The starting design was a 122-residue nanobody (VHH), modelled against a DUF1844 domain-containing protein from Nostocales. It sat across a helical surface and the target's C-terminal tail, with all three CDR loops taking part. Every structure and outcome described here came from prediction, and none from laboratory measurement.

Target sequence: MVNYVPTFLGSVQKAIACTPNNNPNTEAYTQEVLPAARKIRQLAEELGKNQPSTEQMKEAISLLVKIFEVKQVDMEERRERLEEILNIHQLQNTFPEIMSSLKEPILI

Starting design: QVQLVESGGGLVQAGGSLRLSCAASGRDSIPIQMGWFRQAPGKERDIVAAIKTIPGDTYYADSVKGRFTISRDNAKNTVYLQMNSLKPEDTAVYYCNARPVDLGPGERYDSWGQGTQVTVSS

The two are predicted to dock like this:
Amino acid sequence: MVNYVPTFLGSVQKAIACTPNNNPNTEAYTQEVLPAARKIRQLAEELGKNQPSTEQMKEAISLLVKIFEVKQVDMEERRERLEEILNIHQLQNTFPEIMSSLKEPILI
Amino acid sequence: QVQLVESGGGLVQAGGSLRLSCAASGRDSIPIQMGWFRQAPGKERDIVAAIKTIPGDTYYADSVKGRFTISRDNAKNTVYLQMNSLKPEDTAVYYCNARPVDLGPGERYDSWGQGTQVTVSS
């Protein structure tokens, strides 16, 4: 029996591929989504199976959030996918600011 | 520590529009929330709008809902407040705010801009 553990960047790439593009402006996809996805793909190619640094993971998460914004992904789906990535890769304690931002209400 | 610089304020007639910008620099960590507060003469500073840096959800004070829109440009490290249908009661100094991750027991430190004046004439 073979167990598969995705890489962190593989999980990010899956989230990009699996989320719908709800933005009717097709130029936004070309001008903003594709360059951000390319940066993530290039980093994954450079690292192979090696774990990215904390800073590389932050950059990849920021690029993913930008992609979600341009695609106009529903807020609930953004939360679910980001939480899934953090949970699968056991990053809750590594990125407490991101966990707090995902779980806590806006502070007034 | 992050440095925040507001711009885009000015004088506008009622019913008009302005767009405020808040550029962030010198960041050591990603703040969990950014937003806009305003203070009219003789009043306390009140929240106007806020956005979670991740995943991007927003809040608006009831007095501005439907008229103001907060947004973020991650590439420019900039948060915007689009203000439409302005009213004289919107006249205030508008401050950008960034809220960091909780630093542990007993310590919490927001970053504030120096403010930009918005004046709405009748």
């Amino acid at each position: 029996m073979v167990n598969y553990v995705p890489t962190f960047l593989g999980s990010v790439q899956k989230a990009i591929a699996c989320t719908p593009n709800n933005n009717p402006n097709t130029e936004a996809y070309t001008q903003e989504v594709l360059p951000a996805a390319r940066k993530i793909r290039q980093l994954a190619e450079e690292l192979g199976k090696n774990q990215p640094s904390t800073e590389q993971m932050k950059e990849a998460i920021s690029l993913l959030v930008k992609i979600f914004e341009v695609k106009q992904v529903d807020m609930e789906e953004r939360r679910e996918r980001l939480e899934e990535i953090l949970n699968i890769h056991q990053l809750q304690n590594t990125f407490p600011e991101i966990m707090s931002s995902l779980k806590e209400p806006i502070l007034i | 520590q992050v440095q925040l610089v507001e711009s885009g304020g000015g004088l506008v007639q009622a019913g008009g529009s302005l767009r405020l910008s808040c550029a962030a620099s010198g960041r050591d960590s990603i703040p969990i929330q950014m937003g806009w507060f305003r203070q009219a003469p003789g009043k306390e500073r009140d929240i106007v709008a806020a956005i979670k840096t991740i995943p991007g959800d927003t809040y608006y004070a009831d007095s501005v809902k439907g008229r103001f829109t907060i947004s973020r440009d991650n590439a420019k490290n900039t948060v915007y407040l689009q203000m439409n249908s302005l009213k004289p009661e919107d006249t205030a100094v508008y401050y950008c705010n960034a809220r960091p991750v909780d630093l542990g027991p007993g310590e919490r430190y927001d970053s504030w801009g120096q403010g930009t004046q918005v004046t709405v004439s009748s």

Residues are numbered sequentially, without an antibody numbering scheme. In CDR2, Ile54, Pro55 and Asp57 lay against a patch formed by the target's Val65, Met75, Arg78, Arg79, Ile98 and Leu102. The binder's Ile32 and Val101 rested near the target's Glu97, while its Gln33, Ile47, Lys52, Tyr59, Arg99 and Arg108 lined the tail, from target Glu104 to Ile108. Each design was made from, and compared with, the best so far, called the reference.

## Design 1: Gly56Tyr

Gly56, in CDR2, only grazed the target's Met75. The Gly56Tyr variant's predicted grip was looser than that of the starting design. No reliable pose emerged, so contacts could not explain the loss, though an aromatic ring may have been too bulky for this turn.

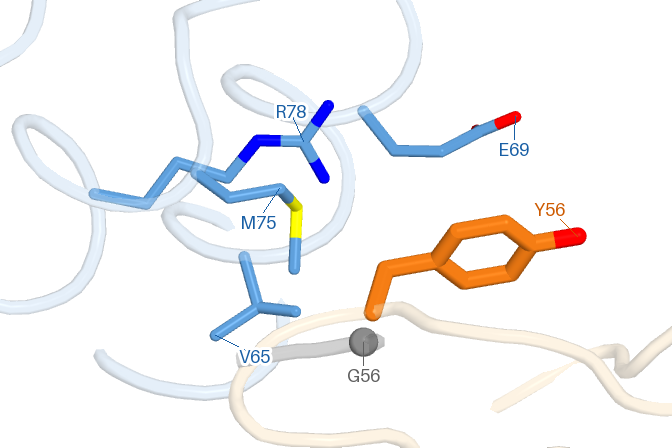
Gly56Tyr near target Glu69 and Met75, with the old side chain gray, the new one orange and target residues blue, as in all close-ups. Each close-up shows one of several predicted models, with close polar atoms joined by dashes; the description keeps to bonds found in a majority of the models.

## Design 2: Pro55Leu + Asp57Tyr

In CDR2, Pro55 packed against target Met75, Arg78, Arg79 and Leu102, and its backbone hydrogen-bonded to Arg78. Asp57 touched target Met75 and formed a salt bridge with Arg79. The double mutant was predicted to come out behind the reference. It could not be placed with confidence, and this design alone could not show which mutation was responsible.

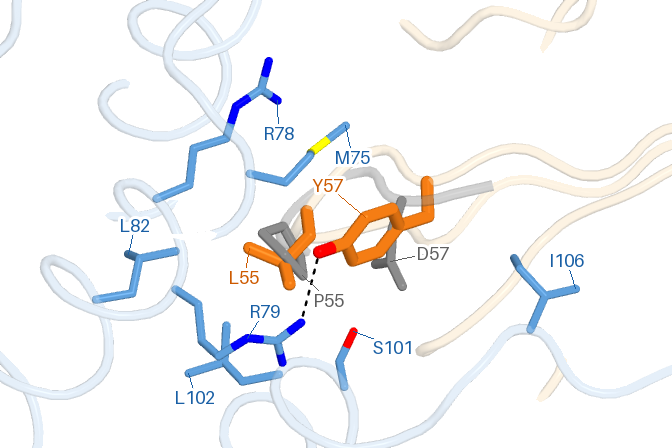
Pro55Leu + Asp57Tyr beside target Met75, Arg78, Arg79 and Leu102.

## Design 3: Ile30Phe + Asp102Asn

Ile30, in CDR1, brushed the target's Glu97, and Asp102, in CDR3, had no stable contact. The computed effect on binding was an improvement, and this design became the reference. Phe30 packed against target Glu97, which the binder's Ile32 released, and Asn102 lightly touched target Ser100 and Glu104. Added packing or the removal of a negative charge near target glutamates could have helped, but the two were not separated.

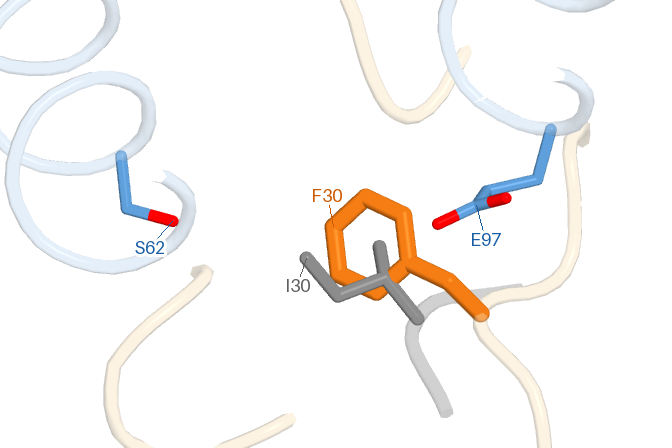
Ile30Phe beside target Ser62 and Glu97.

## Design 4: Ile32Val + Asn102Trp

Ile32, in CDR1, lay against target Ser100, Ser101 and Glu104, with a backbone hydrogen bond to Ser101, while Asn102 skimmed Ser100 and Glu104. The mutant was expected to bind less avidly than the reference. Val32 kept the serine contacts but no longer reached Glu104, and Trp102 found no steady partner. Either the shorter side chain or the unaccommodated ring might have been the cause.

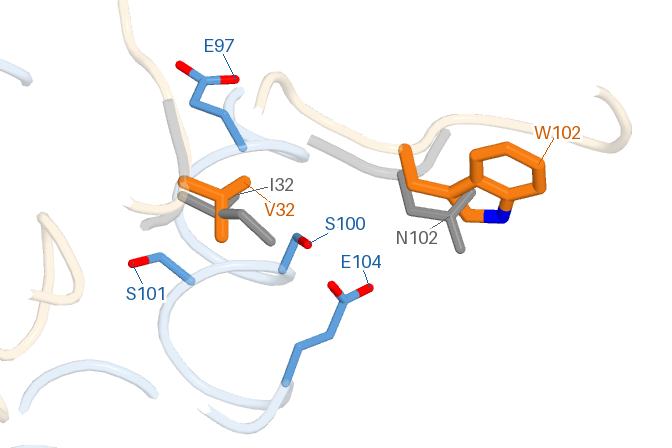
Ile32Val + Asn102Trp with target Glu97, Ser100, Ser101 and Glu104.

## Design 5: Ile54Tyr

Ile54, in CDR2, nestled among target Val65, Ile98 and Leu102 and made a backbone hydrogen bond to Ser101. The prediction for Ile54Tyr was reduced binding. Tyr54 kept these contacts and added packing on target Ile61 and Ser101, but the binder's Asp57 lost its salt bridge to Arg79. The larger ring may have displaced the loop despite touching more of the target.

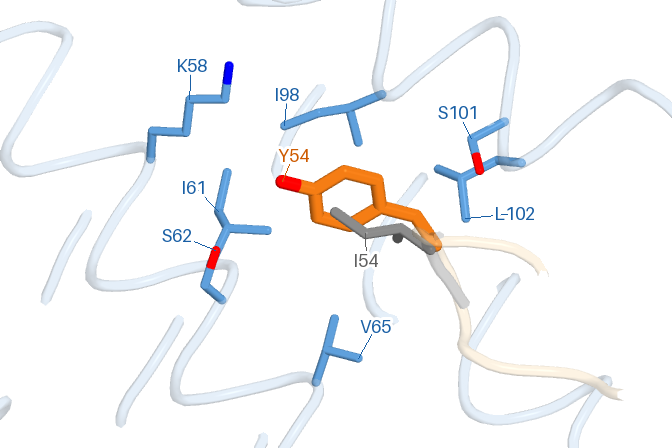
Ile54Tyr among target Ile61, Val65, Ile98 and Leu102.

## Design 6: Pro55Leu

Pro55, which rested on target Met75, Arg78, Arg79 and Leu102, was now mutated alone. The variant's modelled grip was tighter, and Pro55Leu was carried forward. Leu55 kept the same partners without the backbone hydrogen bond to Arg78. The binder's Ile54 shifted its packing from target Val65 and Leu102 to Ser101, losing its backbone bond there, and framework Arg72 gained a salt bridge to target Glu69.

Leucine probably fitted better against the nonpolar residues and the aliphatic stems of the arginines. This cast suspicion on Asp57Tyr in design 2, although the background had since changed.

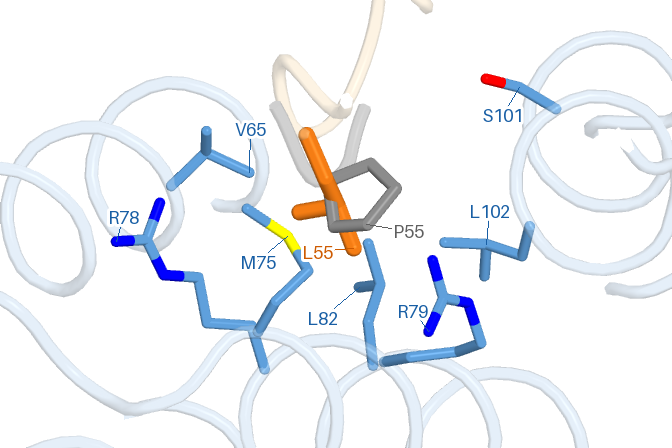
Pro55Leu against target Met75, Arg78, Arg79 and Leu102.

## Design 7: Val101Phe

Val101, in CDR3, contacted the target's Glu97 and Ser100. Val101Phe was predicted to fall behind the reference. The pose shifted, with Phe101 reaching target Lys58 and Ile98 instead. New contacts formed elsewhere, but the binder's Ile32, Lys52 and Ile54 each lost an interaction with target Ser100 or Ser101. The ring apparently found room at the expense of the original fit.

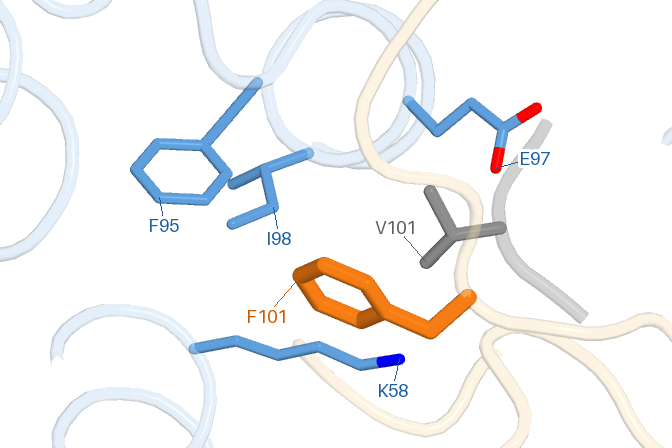
Val101Phe near target Lys58, Glu97 and Ile98, with the old binder laid onto the new pose.

## Design 8: Leu55Ala

Leu55 occupied the patch made by target Met75, Arg78, Arg79 and Leu102. The computed effect of Leu55Ala was a large reduction in binding, and no dependable pose was found. A methyl group presumably left bare a surface that both proline and leucine had covered.

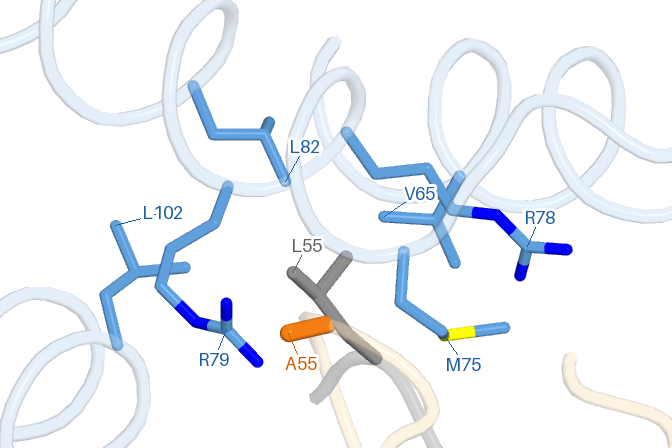
Leu55Ala with target Met75, Arg78, Arg79 and Leu102.

## Design 9: Phe30Ile + Tyr59Phe

In the current reference, Phe30 only skimmed target Glu97, while Tyr59, in CDR2, lay on target Ile106 and Ile108. The mutant was expected to bind about as avidly as the reference, which was retained. Ile30 made no lasting contact, and Phe59 preserved the packing on both isoleucines. Unless the mutations offset each other, neither the ring at 30 nor the hydroxyl at 59 mattered much here.

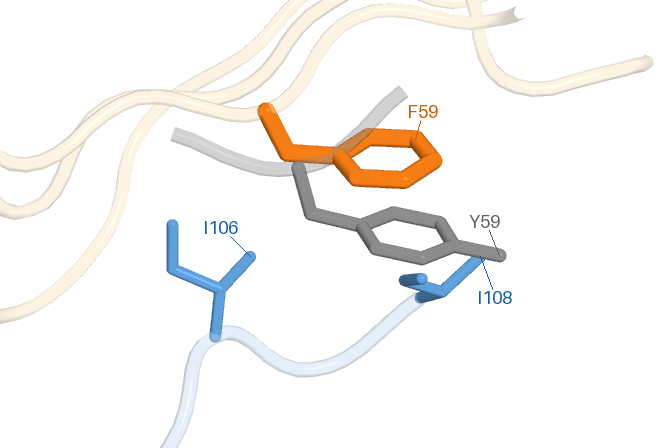
Tyr59Phe over target Ile106 and Ile108.

## Design 10: Asp57Gln + Asn102Gln

Asp57 touched target Met75 and paired with Arg79, while Asn102 brushed target Glu104. The predicted verdict was essentially no change in binding, and neither mutation was kept. Gln57 lost the salt bridge but packed against Met75 and target Ile106, and Gln102 had no stable contact. The charge at 57 therefore seemed replaceable, perhaps because new packing compensated.

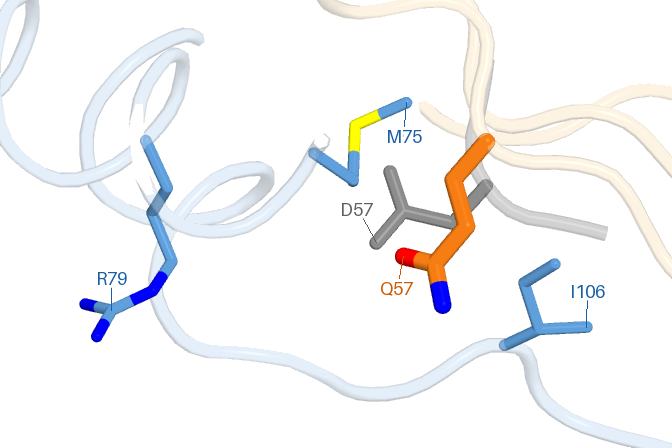
Asp57Gln with target Met75, Arg79 and Ile106.

## Design 11: Ile32Asn + Asp57Ser

Ile32 covered target Glu97, Ser100 and Ser101, and Asp57 engaged target Met75 and Arg79. This variant's predicted hold was looser than the reference's. Asn32 hydrogen-bonded to target Ser101 and Glu104 but packed only on Ser101. Ser57 kept Met75 without the salt bridge, and the binder's Leu55 lost Met75. The new hydrogen bonds may not have repaid the lost packing, but neither mutation could be singled out.

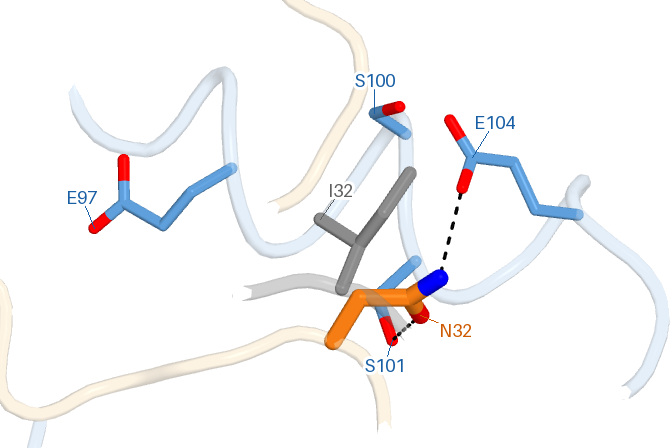
Ile32Asn beside target Glu97, Ser100, Ser101 and Glu104.

## Design 12: Thr58Arg

Thr58, in CDR2, made only glancing contact with target Ile106. Thr58Arg was predicted to come out level with the reference and was not adopted. Arg58 was equally peripheral. The salt bridges from binder Asp57 to target Arg79 and from binder Arg72 to target Glu69 both disappeared, suggesting that neither was essential.

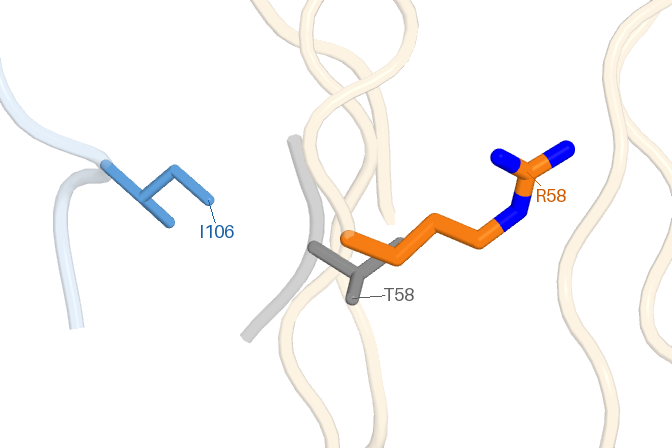
Thr58Arg near target Ile106.

## Design 13: Gly56Ser

Gly56 had no steady contact in the current reference. The computed effect of Gly56Ser was neutral, and glycine was retained. Ser56 grazed target Glu69, which lost its salt bridge to the binder's Arg72. The turn seemed to accept a small side chain where it had not accepted tyrosine.

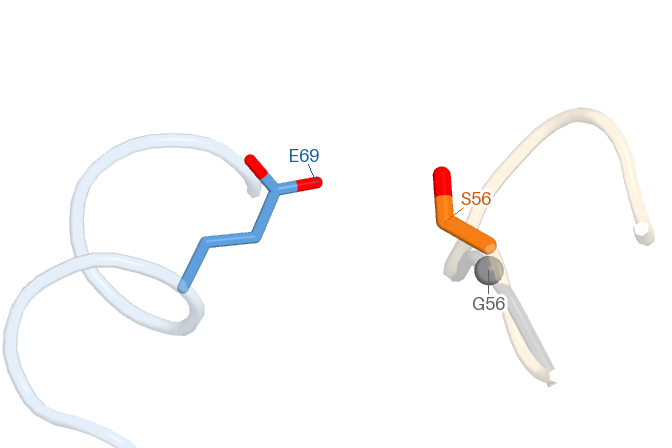
Gly56Ser near target Glu69.

## Design 14: Pro105Ser

The binder's Pro105, in CDR3, made no stable contact with the target. The Pro105Ser binder was expected to bind more avidly, and it became the reference. Ser105 also stayed clear of the target, but the binder's Pro100 now packed on target Leu107, and its Val101 left Glu97. The benefit was presumably indirect, with removal of the rigid proline letting CDR3 settle differently.

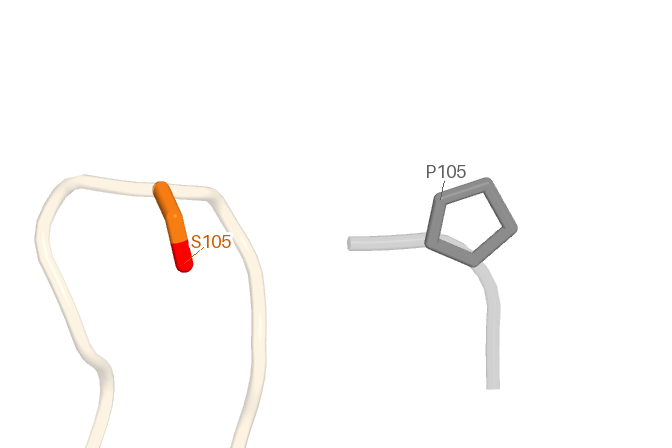
Pro105Ser, with the old binder laid onto the new pose and no target residue close enough to be drawn.

## Design 15: Val101Phe with Ser105 present

Val101 now lacked any steady contact, and Val101Phe was repeated in this background. The prediction was sharply reduced binding. Phe101 again reached target Lys58 and Ile98 as the pose shifted. In CDR1, Phe30 lost target Glu97, Ile32 lost Ser100 and Gln33 lost its packing on Leu107. A position free of contacts evidently need not have room for a ring.

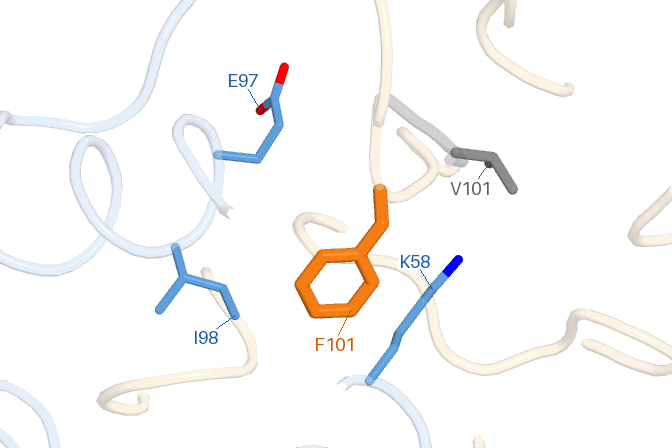
Val101Phe near target Lys58, Glu97 and Ile98, with the old binder laid onto the new pose.

## Design 16: Ile54Val + Val101Phe

Ile54 packed against target Ile98 and Ser101, with a backbone hydrogen bond to the latter, while the binder's Val101 had no steady partner. The variant's modelled grip was far looser than the reference's. Val54 kept the packing but lost the hydrogen bond, and Phe101 lay on target Pro96, Glu97 and Ser100. The binder's Phe30 and Pro100 lost target Glu97 and Leu107, respectively. Val101Phe alone had caused a large predicted loss, so the share of Ile54Val remained unknown.

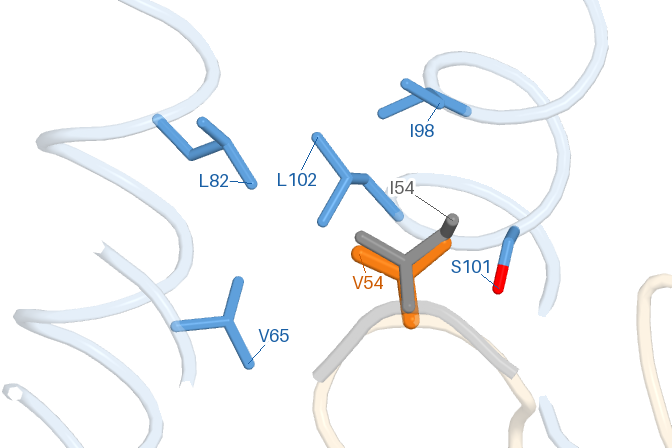
Ile54Val among target Val65, Ile98, Ser101 and Leu102.

## Design 17: Ala50Met

Ala50, in CDR2, only just reached target Ile106. Ala50Met was predicted to trail the reference. Met50 packed on Ile106, and the binder's Arg99 gained hydrogen bonds to the backbone of target Leu107 and Ile108. However, the binder's Ile32, Pro100 and Arg108 lost their contacts with target Ser100, Leu107 and Glu104, respectively. The longer side chain may have nudged the tail out of a better position.

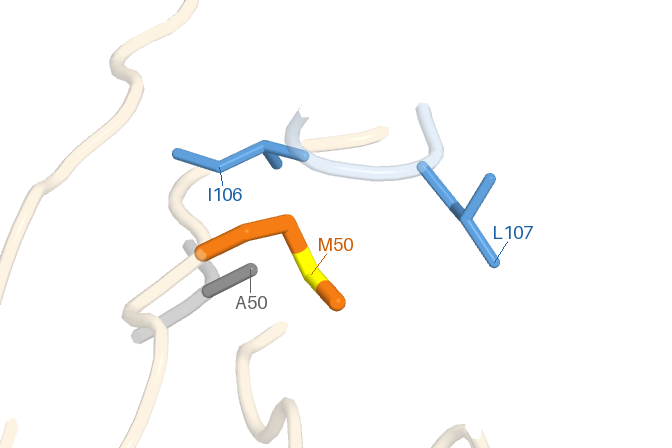
Ala50Met beside target Ile106 and Leu107.

## Design 18: Arg108Tyr

The binder's Arg108, in CDR3, formed a salt bridge with target Glu104. The computed effect of Arg108Tyr was a large reduction in binding. Tyr108 merely brushed target Leu107, and the binder's Pro100 and Ile32 lost their packing on target Leu107 and Ser100. An uncharged ring could not replace the ion pair, which may also have held CDR3 against the tail.

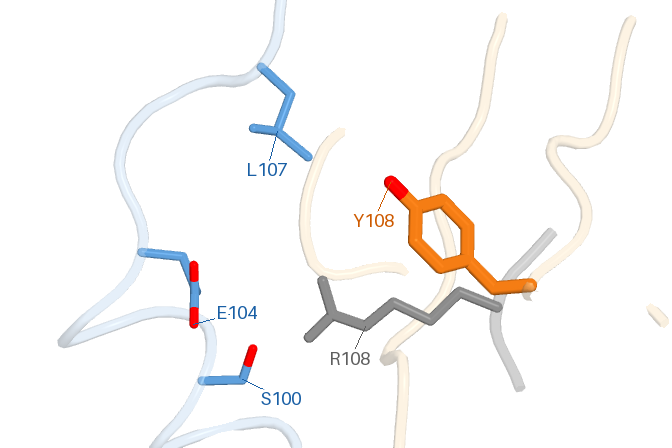
Arg108Tyr with target Ser100, Glu104 and Leu107.

## What the target wanted from a binder

The best design was design 14, carrying Ile30Phe + Pro55Leu + Asp102Asn + Pro105Ser. It was predicted to bind far better than the starting design, although its modelled interface was only moderately certain.

Final design: QVQLVESGGGLVQAGGSLRLSCAASGRDSFPIQMGWFRQAPGKERDIVAAIKTILGDTYYADSVKGRFTISRDNAKNTVYLQMNSLKPEDTAVYYCNARPVNLGSGERYDSWGQGTQVTVSS

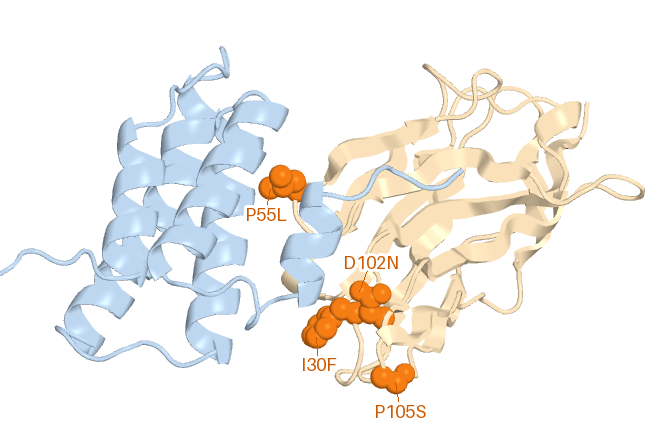
The whole final complex, with the target pale blue, the binder pale orange and side chains that differ from the start as orange spheres.

On the target's helices, the predictions favored medium-sized aliphatic side chains. Leucine at binder position 55 covered target Met75, Arg78, Arg79 and Leu102, and isoleucine at 54 met target Ile98 and Ser101. Isoleucine at 32, over target Ser100 and Ser101, was also worth keeping, though it was only ever changed alongside another residue.

Along the tail, they favored arginine at binder position 108, opposite target Glu104, and a small residue at 50. An aromatic ring at 59 covered target Ile106 and Ile108, apparently with no need for a hydroxyl. The binder's Gln33 and Lys52 hydrogen-bonded to the tail's backbone but were never varied. Within CDR3, serine was preferred to proline at 105. Binder positions 30, 57, 58 and 102 tolerated some substitution, and the salt bridges to target Arg79 and Glu69 appeared dispensable.

The predictions argued against alanine at binder position 55, tyrosine in place of Arg108, and added bulk in the form of Met50, Tyr54, Tyr56, Phe101 and probably Tyr57. Larger side chains often gained contacts of their own while costing others, and the predictions favored keeping the binder seated on both the helices and the tail.